Nanobody mutations against a Burkholderiales barstar domain protein

The target was a barstar (barnase inhibitor) domain-containing protein from Burkholderiales.

Target sequence: MLMETRKSVLDVSGATSPLYVRQAVARFLGLSLDRELTWEFLRESLVAGSEPSLPVKVTVIGLPRLAALYRDEGCELSAWLRGLEKRHPGISIQVSLHD

Starting nanobody (both chains numbered sequentially): QVQLQESGGGLVQAGGSLRLSCAASERNLDDYVIGWFRQGPGKEREFAAAIHWLLDITYYADSVKGRFTISRDNDKNTVYLQMNSLKPDDTAVYYCAAINSLDARLFESGSKIDYWGQGTQVTVSS

All structures and outcomes were obtained by computation, and none was measured experimentally.

1. Leu54Asp, in the nanobody's CDR2, was predicted to bind worse than the starting design, which remained the parent sequence. Leu54 had packed against target Cys75, whereas the aspartate formed a salt bridge with target Arg71. Binder Leu55 also reached Arg71 but lost its backbone hydrogen bond to target Arg82, and binder Ile57 and Leu102 lost packing on target Val95 and Ala67, respectively. The new charge pair apparently did not repay these losses.

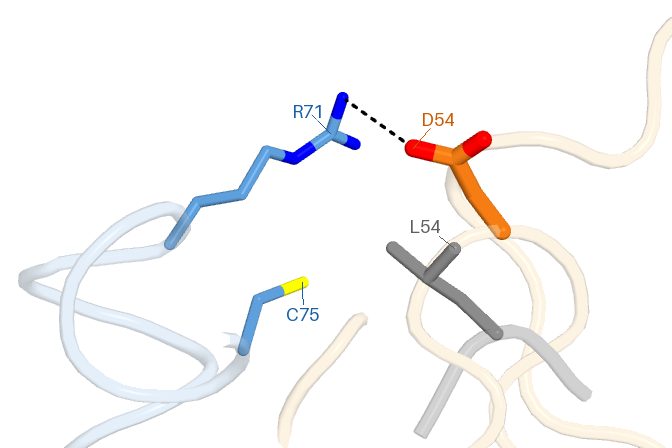
Leu54Asp near target Arg71 and Cys75, with the old side chain in gray, the new one in orange and target residues in blue. Dashes in these pictures mark polar contacts in a single prediction; the text goes by what most predictions agree on, which may be fewer bonds.

2. Ala104Glu, in CDR3, was strongly disfavored by the calculation. The small alanine had rested on target Pro64, and with glutamate no reliable complex was obtained. A long, charged side chain probably fitted poorly against the nonpolar proline ring.

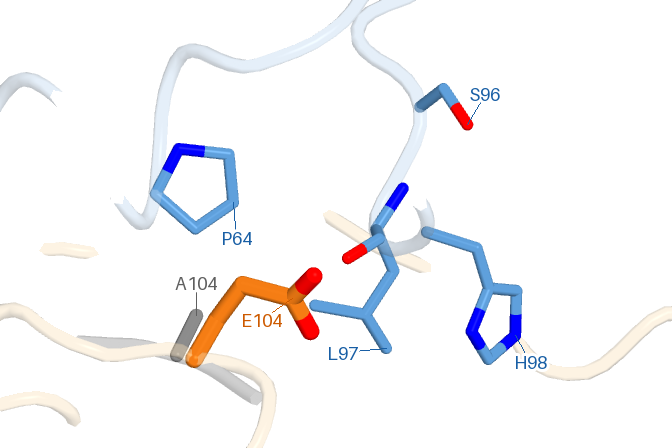
Ala104Glu overlaid on the parent pose, with target Pro64, Ser96, Leu97 and His98.

3. Asp30Ser in CDR1, combined with Ala104Leu and Arg105Phe in CDR3, gave a candidate predicted to bind much worse. In the parent sequence, Asp30 had only grazed target Arg71, and Ala104 had lain on Pro64. Arg105 had packed on target Pro64, Arg65 and Leu97 while pairing with Asp99. The candidate could not be docked with confidence, and the failure could not be assigned to any one mutation.

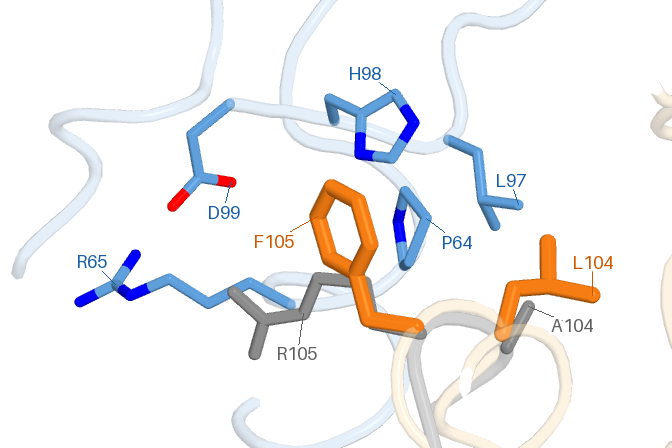
Arg105Phe and Ala104Leu overlaid on the parent pose, with target Pro64, Arg65, Leu97, His98 and Asp99.

4. The calculation heavily disfavored Ala104Ile. Isoleucine kept the nonpolar character of the alanine that had touched target Pro64, yet the binding mode became uncertain. Taken with the glutamate result, this suggested that the position had little room for a larger side chain of either polarity.

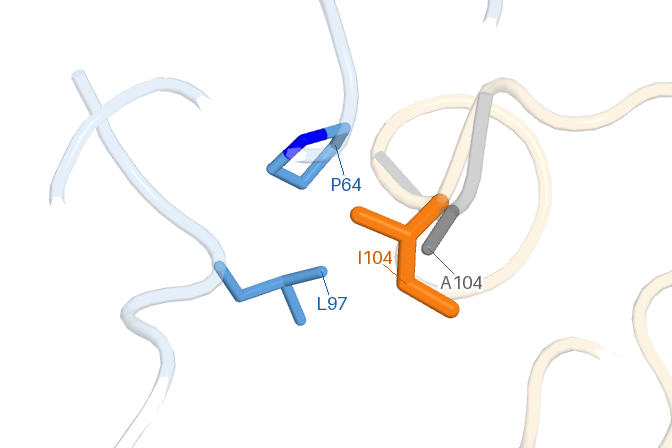
Ala104Ile overlaid on the parent pose, with target Pro64 and Leu97.

5. Leu55Tyr and Tyr59Leu in CDR2, together with Ala104Gly, were predicted to bind far worse. Leu55 had packed on target Cys75 and Ser78, with a backbone hydrogen bond to Arg82, and Tyr59 had covered target Pro64, Val95 and Leu97. The candidate added bulk at position 55, removed the ring at 59 and took away the methyl group facing Pro64 at 104. Any of these could have explained the lack of a dependable pose.

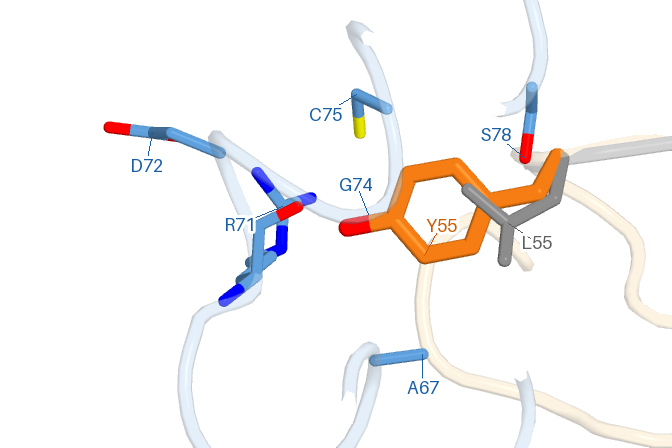
Leu55Tyr overlaid on the parent pose, with target Ala67, Arg71, Asp72, Gly74, Cys75 and Ser78.

6. Arg105Trp was sharply disfavored by the calculation. The flexible arginine had lain along target Pro64, Arg65 and Leu97 and formed a salt bridge with Asp99, while tryptophan yielded no trustworthy complex. The mutation both removed a charge and introduced a broad, rigid ring, and this candidate alone could not separate the two effects.

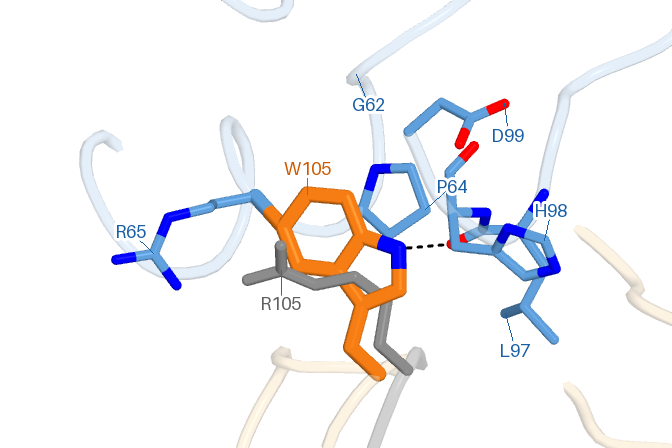
Arg105Trp with target Gly62, Pro64, Arg65, Leu97, His98 and Asp99.

7. Ser101Asn, Asp103Tyr and Arg105Lys, all in CDR3, were together predicted to bind better, and the candidate became the parent sequence. Asn101 packed on target Ala68, where the serine had made no stable contact, while Tyr103 gave up the aspartate's contact with that same residue. Lys105 lost the arginine's packing but kept the salt bridge to target Asp99 and added a backbone hydrogen bond with His98.

Elsewhere, binder Asp30 replaced Asp31 as the partner of target Arg71, and binder His52 packed on target Pro64 and hydrogen bonded to its backbone. Binder Phe47 left target Leu97, and binder Asp56 lost its salt bridge to target Arg82. The gain may have come from this wider resettling, and no single mutation could be credited.

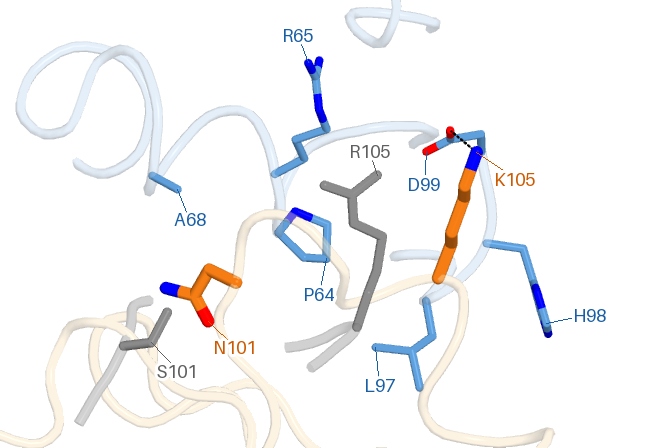
Arg105Lys and Ser101Asn with target Pro64, Arg65, Ala68, Leu97, His98 and Asp99.

8. With Leu54Tyr, the nanobody was predicted to bind much worse than the new parent sequence. Leu54 had by then been packing on both Arg71 and Cys75 of the target, and tyrosine left the complex without a well-defined pose. Its ring was probably too large for this helical surface.

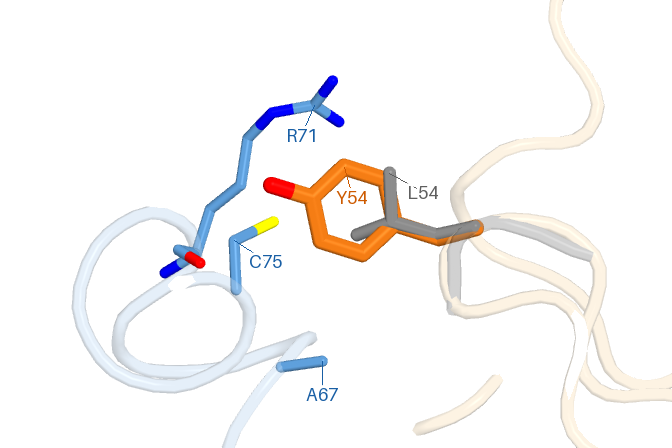
Leu54Tyr overlaid on the parent pose, with target Ala67, Arg71 and Cys75.

9. Asp30Tyr was markedly disfavored by the calculation. The aspartate's salt bridge with target Arg71 disappeared, and the neutral tyrosine found no lasting contact. The hydrogen bonds from binder His52 to target Pro64 and from binder Lys105 to target His98 were also lost, suggesting that the CDR1 charge pair had helped to position the other loops.

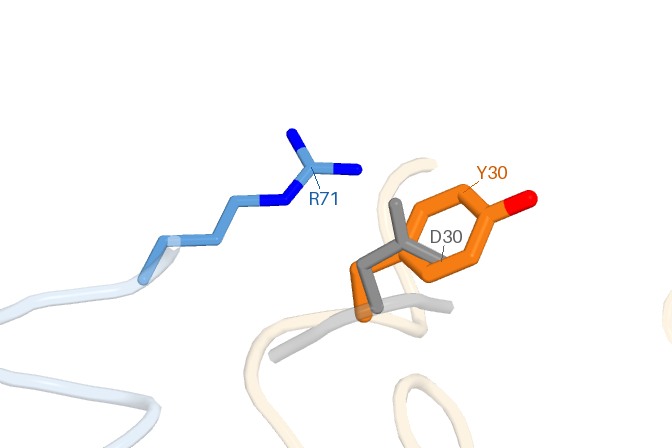
Asp30Tyr with target Arg71.

10. Asp56Phe, in CDR2, was predicted to bind far worse. Asp56 had only brushed target Arg82 in this parent sequence, yet phenylalanine produced no credible pose. So slight a contact did not explain the result, although the aspartate may have supported the loop's shape or complemented the nearby positive charge.

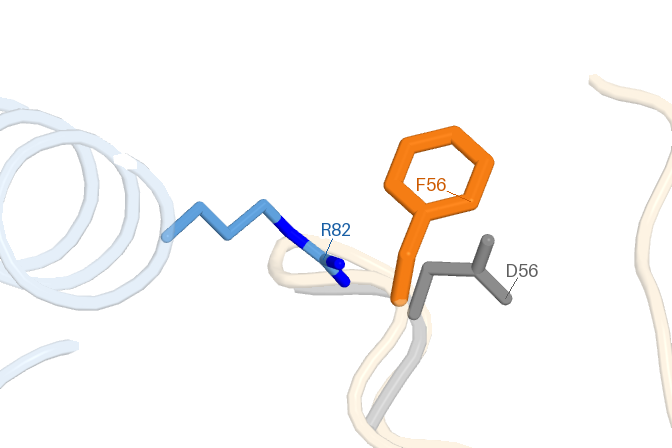
Asp56Phe with target Arg82.

11. The calculation strongly disfavored Ile57Leu, also in CDR2. Isoleucine had packed on Val95 in a target strand, and leucine kept that contact while reaching target Leu63 as well. However, binder His52 and Lys105 lost their hydrogen bonds to target Pro64 and His98. Moving the side chain's branch point may have altered how the nanobody sat, at a cost that the added packing did not cover.

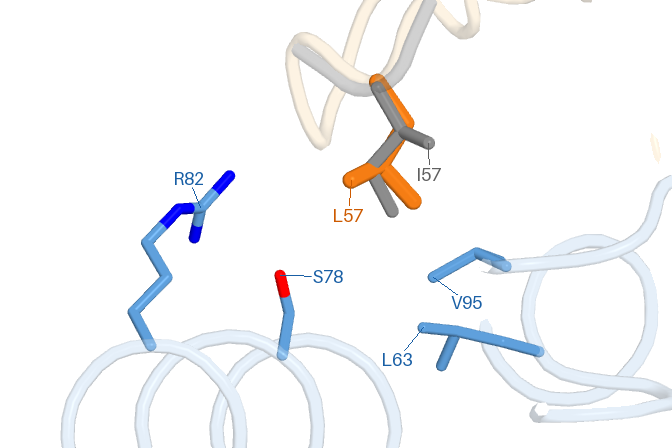
Ile57Leu with target Leu63, Ser78, Arg82 and Val95.

12. Ile57Asn was predicted to bind much worse. A polar amide replaced the hydrocarbon that had rested on target Val95, and no reliable binding mode emerged. Since leucine had also fared badly, the site seemed to need isoleucine's particular shape as well as its hydrophobicity.

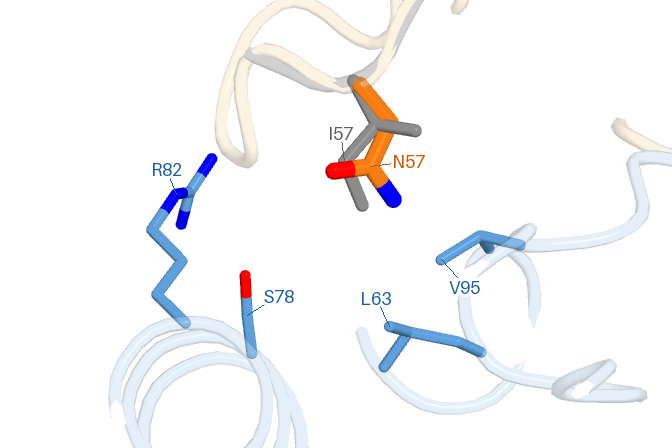
Ile57Asn overlaid on the parent pose, with target Leu63, Ser78, Arg82 and Val95.

13. Lys105Met was favored by the calculation and was carried forward as the parent sequence. The lysine's salt bridge to target Asp99 and backbone hydrogen bond with His98 gave way to methionine packing on target Arg65, His98 and Asp99. A positive charge was therefore dispensable here, and a neutral side chain may have lain more easily beside Arg65. Arginine, lysine and methionine are all long and flexible, so the earlier tryptophan result more likely reflected shape than lost charge.

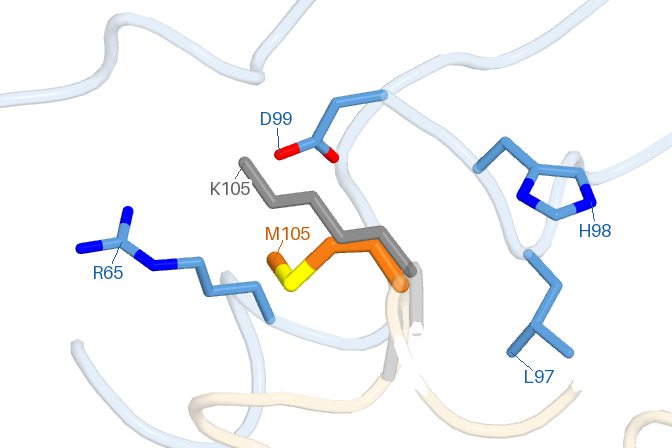
Lys105Met with target Arg65, Leu97, His98 and Asp99.

14. Leu102Phe, in CDR3, was predicted to bind about as well as the parent sequence and was not retained. Leucine had packed on target Ala68 and Leu69, while phenylalanine kept Leu69 and exchanged Ala68 for Arg65. Binder Leu55 also lost its contact with target Ala67. The site appeared to accept either hydrophobic residue, with gains and losses roughly cancelling.

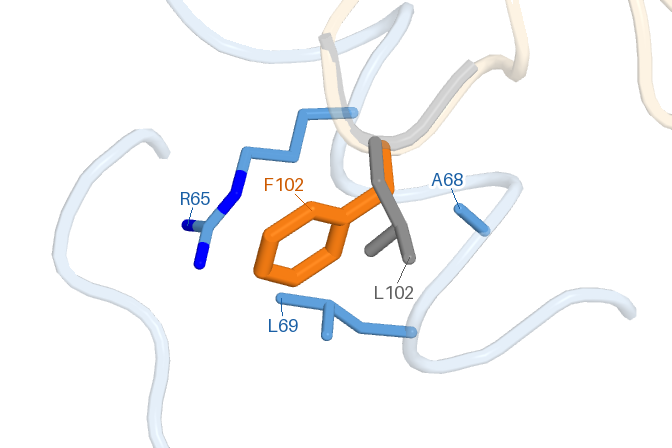
Leu102Phe with target Arg65, Ala68 and Leu69.

15. His52Asn, in CDR2, was heavily disfavored by the calculation. The histidine had both packed on target Pro64 and hydrogen bonded to its backbone. Asparagine scarcely reached the proline, and the nanobody shifted on the target. Although an amide can also donate a hydrogen bond, it probably lacked the reach and flat packing surface of the imidazole ring.

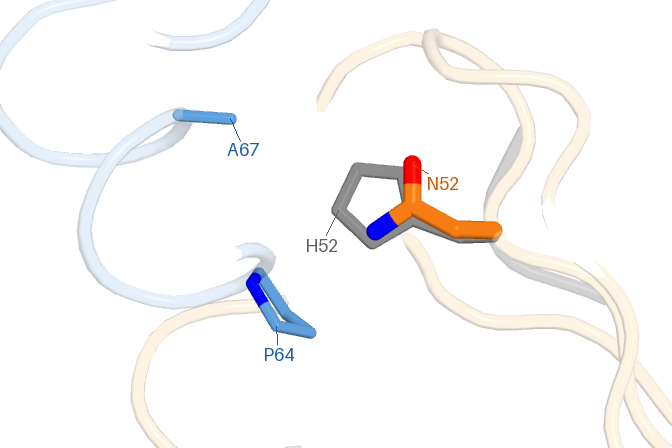
His52Asn with target Pro64 and Ala67.

16. For Phe107Leu, in CDR3, the prediction was of far worse binding. Phe107 had made only marginal contact with target Leu97, but the leucine candidate could not be placed with confidence. The interface contacts did not account for this; the ring may instead have braced CDR3 within the nanobody.

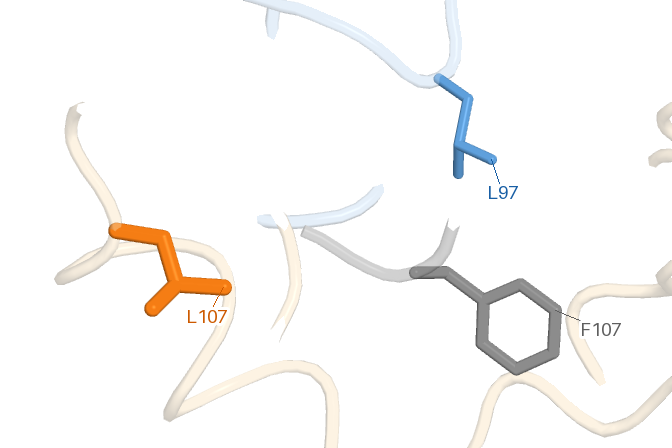
Phe107Leu overlaid on the parent pose, with target Leu97.

17. Leu54Phe was strongly disfavored by the calculation. Leucine had packed on target Arg71 and Cys75, and phenylalanine, like tyrosine, gave no dependable complex. This pointed to the ring's bulk, more than tyrosine's hydroxyl, as the difficulty. With the aspartate result, it suggested a site suited to a medium-sized aliphatic residue.

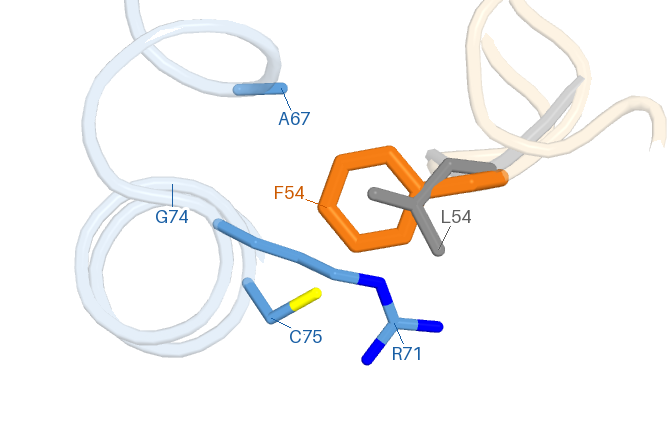
Leu54Phe overlaid on the parent pose, with target Ala67, Arg71, Gly74 and Cys75.

Candidate 13 was the best overall. It differed from the start by Ser101Asn, Asp103Tyr and Arg105Met, was predicted to bind better, and had a confidently modelled interface.

Final sequence: QVQLQESGGGLVQAGGSLRLSCAASERNLDDYVIGWFRQGPGKEREFAAAIHWLLDITYYADSVKGRFTISRDNDKNTVYLQMNSLKPDDTAVYYCAAINNLYAMLFESGSKIDYWGQGTQVTVSS

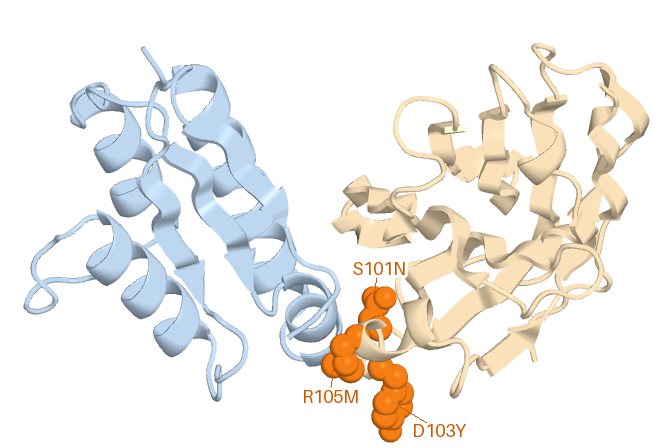
The final complex, with the target in pale blue, the nanobody in pale orange and side chains that differ from the start as orange spheres.

The predictions favored a closely fitted, largely nonpolar interface held by a few polar contacts. On the target's helices, they favored an acidic residue at binder position 30 to pair with Arg71, histidine at 52 to pack on and hydrogen bond with Pro64, and leucine at 54 against Arg71 and Cys75. Binder Leu55 covered target Leu63, Ala67 and Cys75 and made a backbone hydrogen bond with Arg82, though it was never mutated alone. Binder Asn101 lay on target Ala68, and position 102 accepted leucine or phenylalanine against target Leu69.

Toward the target's C-terminal end, the predictions favored isoleucine at binder position 57 on Val95, and a long, flexible side chain at 105, with methionine preferred over lysine, against Arg65, His98 and Asp99. Binder Tyr59 and Glu108 packed on target Leu97, and Glu108 also hydrogen bonded with His98, but neither was tested individually.

The calculations argued against aromatic rings at binder positions 30, 54, 56 and 105, larger residues at 104, asparagine at 52 or 57, and leucine at 57 or 107. Neither a new salt bridge at 54 nor extra packing at 57 improved predicted binding when established hydrogen bonds were lost with it, and binder Asp56 and Phe107 appeared worth keeping despite their slight contact with the target.